# Shaping a minibinder against a Streptomyces thioesterase

The binder covers two exposed strands of a Streptomyces thioesterase, along with a helix face and a leucine-bearing loop. The strands offer backbone hydrogen bonds, while the helix and loop offer surfaces for nonpolar side chains.

Target sequence: MEPAAEDGQPLTRPRAVTAGPAAAHGPGSGPGKGPRPLDLRAYDVKQVANEAPGVDVADRRLRGSGRARMAEAAEQAAGTDAAEPFAVGITVRGYETDTQGHLNQSVYLQYAEHARWSLLQASGIRQSTMVDRRVGPVTVETTIRYRRELRAGDEVEVSCAFVWGEGKTFRIEQTVRTTDGTVAAEVSAVCGLLDLTERKLLQDPRAAFRDLADQPALLGLADA

Starting binder, 64 residues: MSRYLEVKFKLDKEEIKRLKKMSFFSLLPFATETAKLFGFDPGEITITFIIDDDDYFFIFRFRN

Predicted starting complex, target first:
Amino acid sequence: MEPAAEDGQPLTRPRAVTAGPAAAHGPGSGPGKGPRPLDLRAYDVKQVANEAPGVDVADRRLRGSGRARMAEAAEQAAGTDAAEPFAVGITVRGYETDTQGHLNQSVYLQYAEHARWSLLQASGIRQSTMVDRRVGPVTVETTIRYRRELRAGDEVEVSCAFVWGEGKTFRIEQTVRTTDGTVAAEVSAVCGLLDLTERKLLQDPRAAFRDLADQPALLGLADA
Amino acid sequence: MSRYLEVKFKLDKEEIKRLKKMSFFSLLPFATETAKLFGFDPGEITITFIIDDDDYFFIFRFRN
């Protein structure tokens, strides 16, 4: 799923709606390579010590974003998806590790993105399916929590579940887990589906995904 | 004790154009370096893009 910085959702008030950049890949690009980060200057900095668990001080101004909302949504999804969650297996490759032999932090998110597209493909949605319908997924927020280092040769399963709300955004909740059941990382994303012609988020991404998918149940969209 | 760091960036037109071509996983090294500059070693990283009144913002949030 490609993150994008889009103008389709202007914010007139502080809310958790944002736009993310798109990945840039060319023919012959090596694994894990992408554009280097910008050299940006901070506009505003906030620092809080002794924060109570589960409270995001900055989120008070961005209502509806942050970890507390993501945890609440994930709990609700787990209650509705009691069946086995979709997952893909990945073996860590040596070229994905740093000089200490640990998986690079950014590669955890590459595994997460792979699992998202694997789930979409299993449901019958390829990237070309979306392009033909003039829609594209966008990520407005990503949270990753690192819990364990991984090394070359480690085998993990990356779960992927779509968590539906009632608005223009939905969540994707993912866990990177070793074969012995240890959680190595957790990923939560806030996403939307962009109308590529109008450059606006679709009002009802659930309806759009039902129409796009051959098997919407795999996305947590039971038949009506 | 848990700690929290938030760093917000306001983007100009050139920065928006470049960031539209980047992925979240390629932003993580920049986020990690940003946390280090503030003496913060996070276990949790959140990256958010915000559009507010035609201005574009890019926010890192860090928790230990």

All structures and outcomes here come from comparing computed models, and none is measured. Each step alters the template, meaning the best design so far. At the start, binder strand 1 pairs with the target along Y43 to V48, and binder strand 2 along V140 to Y146.

## 1. F49V and R63W

Together, F49V in strand 2 and R63W in strand 3 are expected to weaken binding greatly. In the template, F49 pairs its backbone with target V140, and R63 forms a salt bridge with target E51. Tryptophan cannot replace that charge, but the variant has no reliable placement, so neither substitution can be singled out. The template stays.

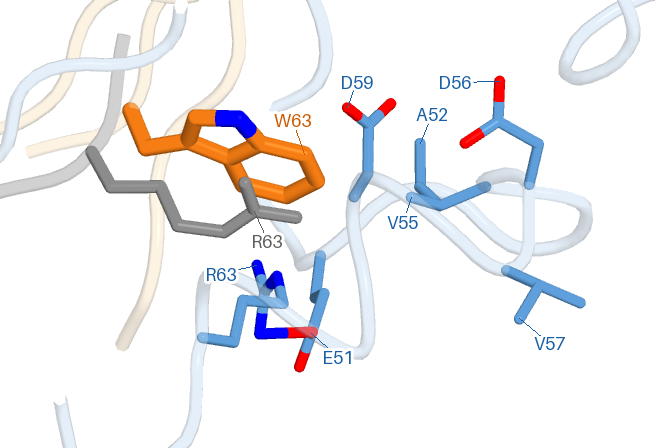
R63W near target E51 and D56, with the old side chain gray, the new one orange and target residues blue. In every panel, a dashed line is a polar contact in that particular model; some don't hold up in repeat predictions, and the text doesn't count them.

## 2. L27R and R63K

With L27R in helix 2 and R63K in strand 3, binding is expected to fall far below the template's. L27 has no lasting target contact, and lysine keeps the charge that R63 presents to target E51. The charge added to helix 2 may be the problem, but the modelled complex is too uncertain to tell. Both are discarded.

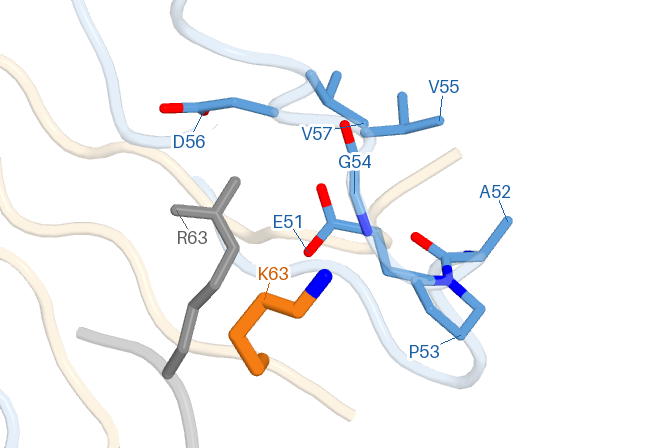
R63K near target E51 and D56, with the variant laid onto the earlier pose.

## 3. K21G

The predicted interface for the loop substitution K21G is likely about as good as the template's. K21 has no regular partner, and glycine only grazes target H25. Binder F24 gains contact with target V140, to no evident benefit. The template keeps its lysine.

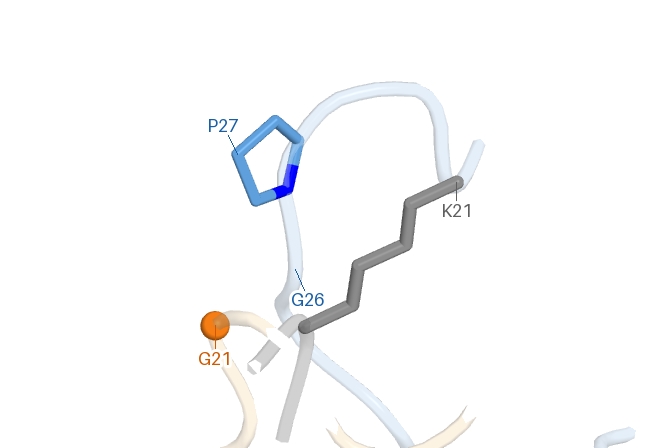
K21G near target G26 and P27, with the old binder laid onto the new pose.

## 4. K17D and G43D

With K17D in helix 1 and G43D in strand 2, predicted affinity appears higher than the template's. Position 17 holds no steady contact before or after, and D43 keeps glycine's backbone hydrogen bond to target Y146.

The gains lie elsewhere: as the binder shifts, its Y4 meets target K46 and its E44 forms a salt bridge with target R63. The contacts do not reveal which substitution is responsible. Both enter the template.

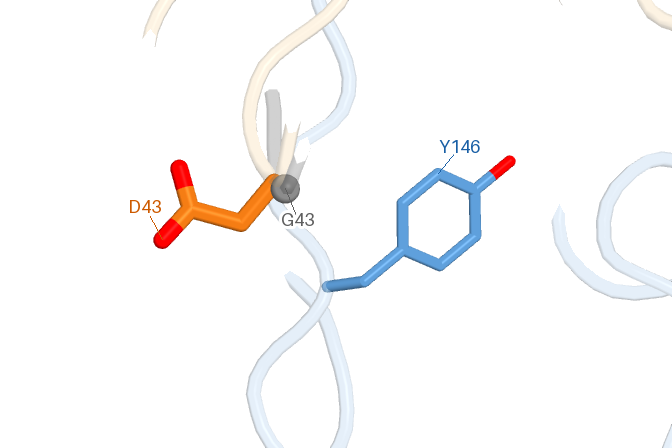
G43D beside target Y146.

## 5. Y4L and D53W

Y4L in strand 1, paired with D53W in a loop, is expected to weaken binding sharply. Y4 rests against target K46 and pairs its backbone with target V48, whereas D53 has no stable partner. Losing the aromatic ring could loosen the strand, or tryptophan could disturb the loop. The variant finds no dependable position and is dropped.

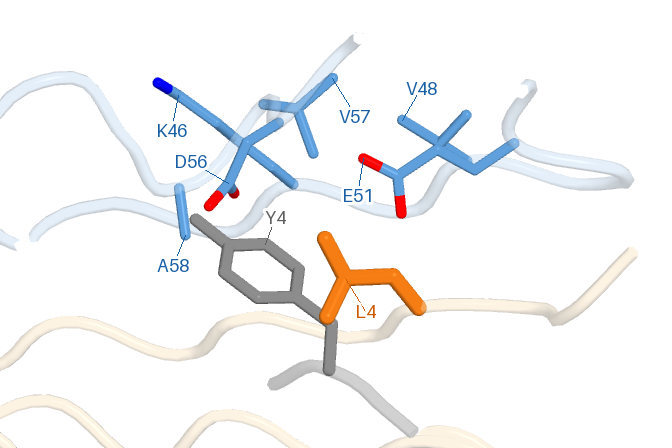
Y4L near target K46, V48 and E51.

## 6. L5K and E44Y

Once L5K and E44Y are introduced, binding is expected to decrease steeply. On strand 1, L5 lies against target Q47. On strand 2, E44 touches target T143 and forms salt bridges with target R63 and R145, which neutral tyrosine cannot do. Disturbing both pairing strands may explain why no convincing complex emerges. The template is unchanged.

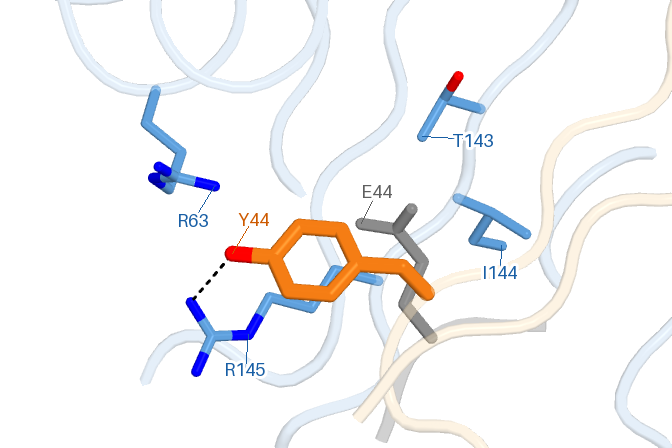
E44Y near target R63, T143 and R145.

## 7. S2P and R61G

The modelled interface for S2P, near the N-terminus, with R61G, in strand 3, is likely worse than the template's. Proline, like serine, only brushes the target around A49 and N50, while glycine removes a salt bridge to target E141. The binder shifts, and its M1, R3 and Y4 lose contacts with target N50, A49 and K46. Either substitution could be costly, and neither is kept.

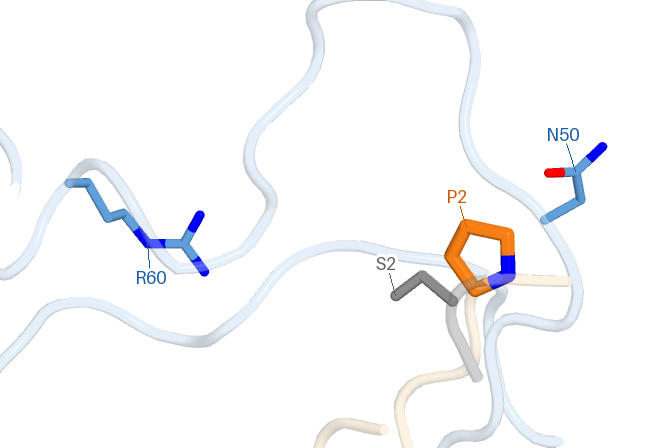
S2P near target N50 and R60.

## 8. T32F

T32F, in helix 2, seemingly raises predicted affinity above the template's. Threonine hydrogen-bonds to target Q105, whereas phenylalanine lies against both Q105 and Y146. The larger ring plausibly helps by spanning the space between the target's helix and strand. The pose adjusts at the cost of some packing, including binder F30 against target L38, yet this lone substitution comes out ahead and joins the template.

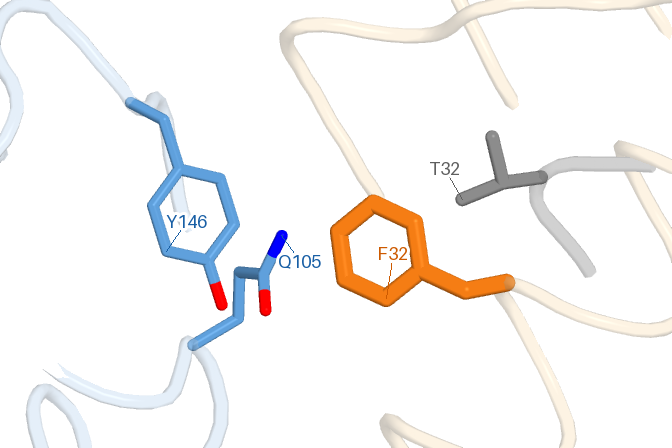
T32F with target Q105 and Y146.

## 9. L5V

L5V, in strand 1, is expected to weaken binding. Both side chains touch target Q47, but the binder moves, gaining contacts near its N-terminus and losing the salt bridge from its R61 to target E141. Valine generally suits strands, yet its shorter reach may seat this one less well. L5 stays.

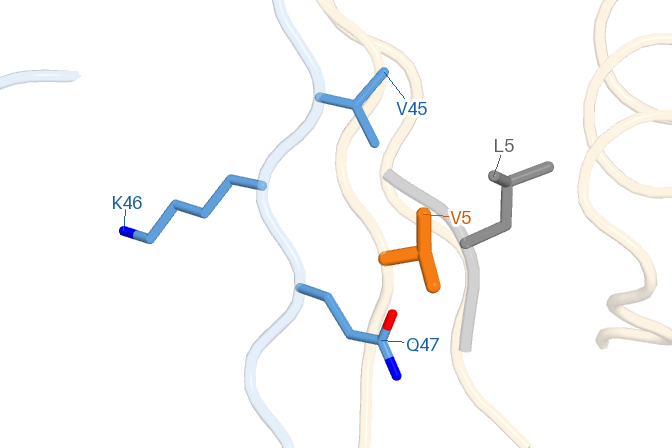
L5V beside target V45, K46 and Q47.

## 10. K13R and I45S

With K13R in helix 1 and I45S in strand 2, binding is expected to drop far below the template's. K13 has no steady partner, but arginine presses against target R199, bringing like charges together. Serine keeps the backbone bond to target I144 while giving up nonpolar bulk. Binder F24 also loses its packing against target T139 and T142. Repulsion and poorer burial are both plausible causes, and the pair is rejected.

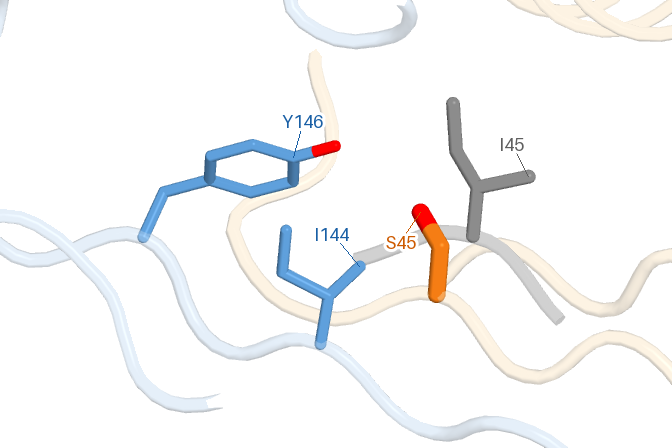
I45S near target I144 and Y146.

## 11. K13Y and E44D

The computed interface for K13Y in helix 1 with E44D in strand 2 is likely poorer than the template's. Position 13 remains without a partner. Aspartate keeps the salt bridge to target R145 and adds one to R147, but loses glutamate's contact with target T143 as the pose shifts. Side-chain length may matter here, though the tyrosine could also contribute. Neither is carried forward.

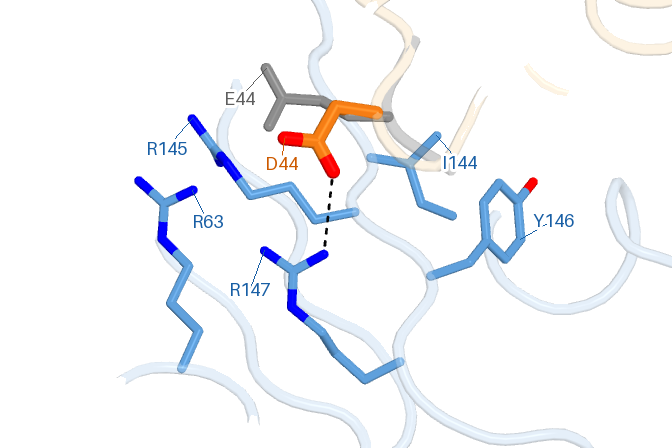
E44D near target R145 and R147, with the old binder laid onto the new pose.

## 12. L5E and V7K

With L5E and V7K, both in strand 1, predicted affinity appears far lower. L5 leans on target Q47, and V7 lightly touches target D44 and V45. Neither charged replacement holds a contact, and the binder adopts a different pose. This suggests that this face of the strand needs nonpolar character. The template keeps L5 and V7.

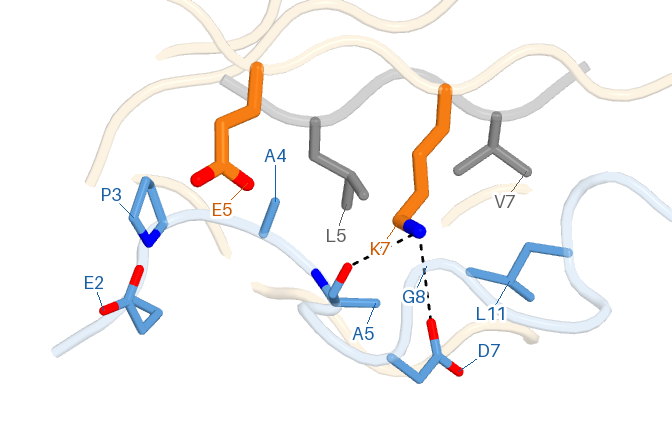
L5E and V7K with target E2, P3 and D7, the old binder being laid onto the new pose.

## 13. L37Q and I45L

L37Q in helix 2 and I45L in strand 2 are together expected to improve binding. Position 37 has no lasting target contact in either form. L45 keeps the backbone bond to target I144 and now also packs against that residue.

As the pose shifts, binder V7 settles on target V45 and binder D17 forms a salt bridge with target R199, while binder F24 and F32 lose some packing. Leucine's different branching may fit better, but its effect is not separated from that of L37Q. Both enter the template.

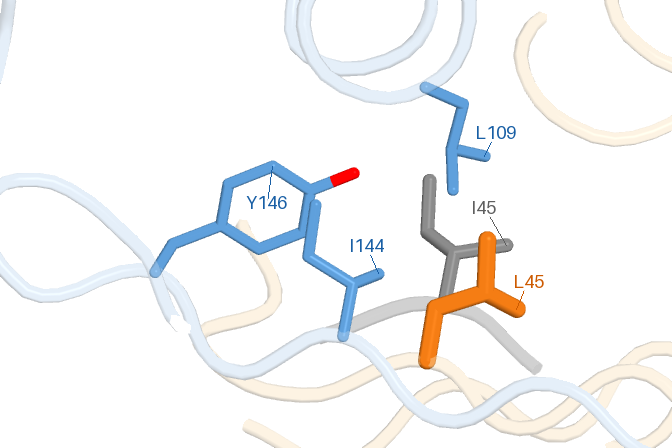
I45L near target L109, I144 and Y146.

## 14. F24Q and F30I

Once F24Q, in the loop before helix 2, is combined with F30I, within that helix, binding is expected to decrease greatly. F24 skims target L109 and T142, and glutamine makes similarly faint contacts around target E113 and T142. Position 30 trades target V17 for L38 and L40, and binder D17 loses its salt bridge to target R199. This pair alone cannot show which substitution costs more. The template stands.

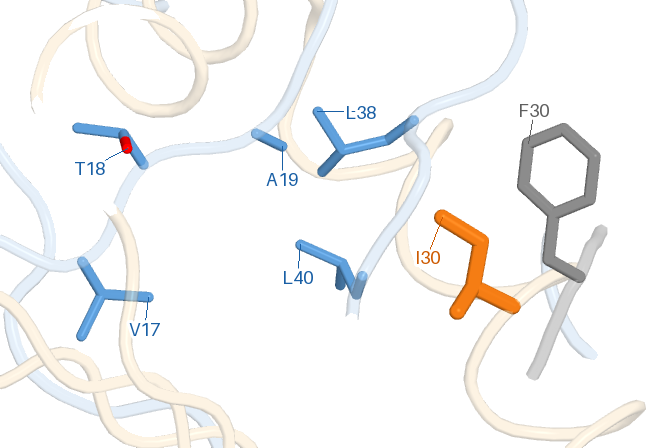
F30I among target V17, L38 and L40.

## 15. D41L and I47M

The predicted interface for D41L, in a loop, with I47M, in strand 2, is likely on a par with the template's. Position 41 gives up a marginal contact with target Q105, and methionine preserves the backbone bond to target T142. Binder D17 again parts from target R199, while binder R18 gains contact with target R36, so that salt bridge seems dispensable here. The template is retained.

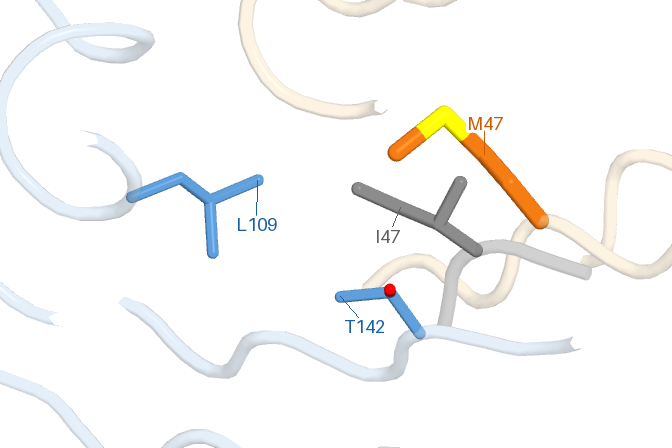
I47M near target L109 and T142.

## 16. F24Q

With the loop substitution F24Q alone, modelled affinity appears far lower than the template's. Glutamine replaces light contacts at target L109 and T142 with a hydrogen bond to target E113, but the binder shifts and its L27 leaves target L40. F24Q is therefore sufficient for a large predicted loss without F30I. The ring's sparse contacts do not explain this, though it may help shape the binder's own loop. F24 stays.

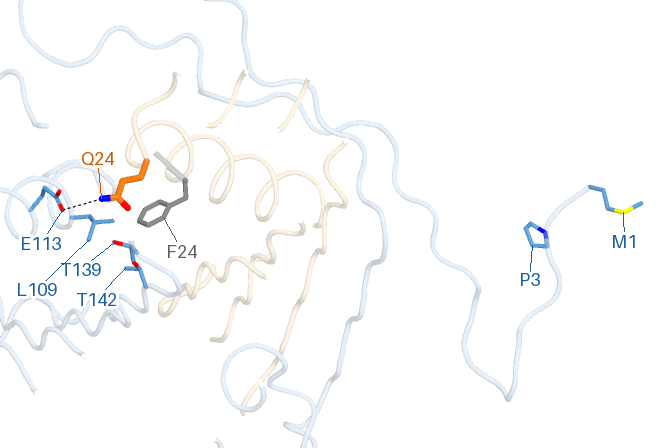
F24Q near target L109, E113, T139 and T142.

## What the target asks of a binder

The best design is the template from step 13, carrying K17D, T32F, L37Q, G43D and I45L. It is predicted to bind far better than the start, with a confidently modelled interface.

Final binder: MSRYLEVKFKLDKEEIDRLKKMSFFSLLPFAFETAKQFGFDPDELTITFIIDDDDYFFIFRFRN

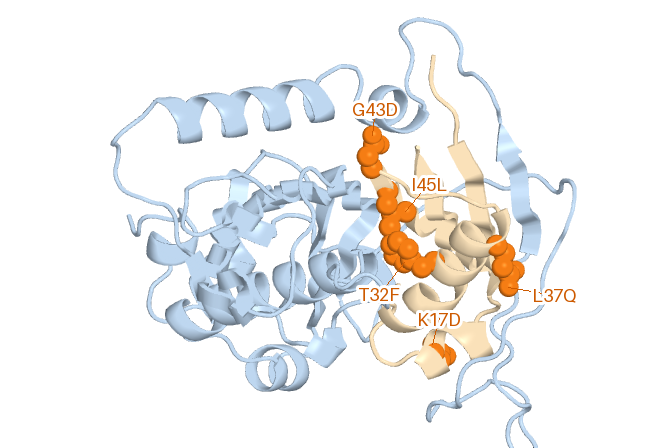
The final complex, with the target pale blue, the binder pale orange and side chains that differ from the start as orange spheres.

The predictions favor backbone pairing with both target strands: binder positions 4, 6 and 8 along target Y43 to V48, and positions 43, 45, 47 and 49 along target V140 to Y146. On these strands they favor leucine at 5, against target Q47. Less certainly, because the evidence comes from paired substitutions, they favor glutamate at 44, facing target R145, and leucine at 45, against target I144.

Between the binder's strands, the predictions favor phenylalanine at 24 and 32, each supported by a single substitution. In the final model, binder F25, L28 and F32 cover the target helix, while binder F9, L19 and L27 gather around target L40.

The models argue against shortening L5, charging positions 5 and 7 together, or trading the F24 ring for glutamine. Serine at 45 and a positive charge beside target R199 are also suspect, although tried only together. An added hydrogen bond or salt bridge does not guarantee better predicted binding, so each is best weighed against the packing lost around it.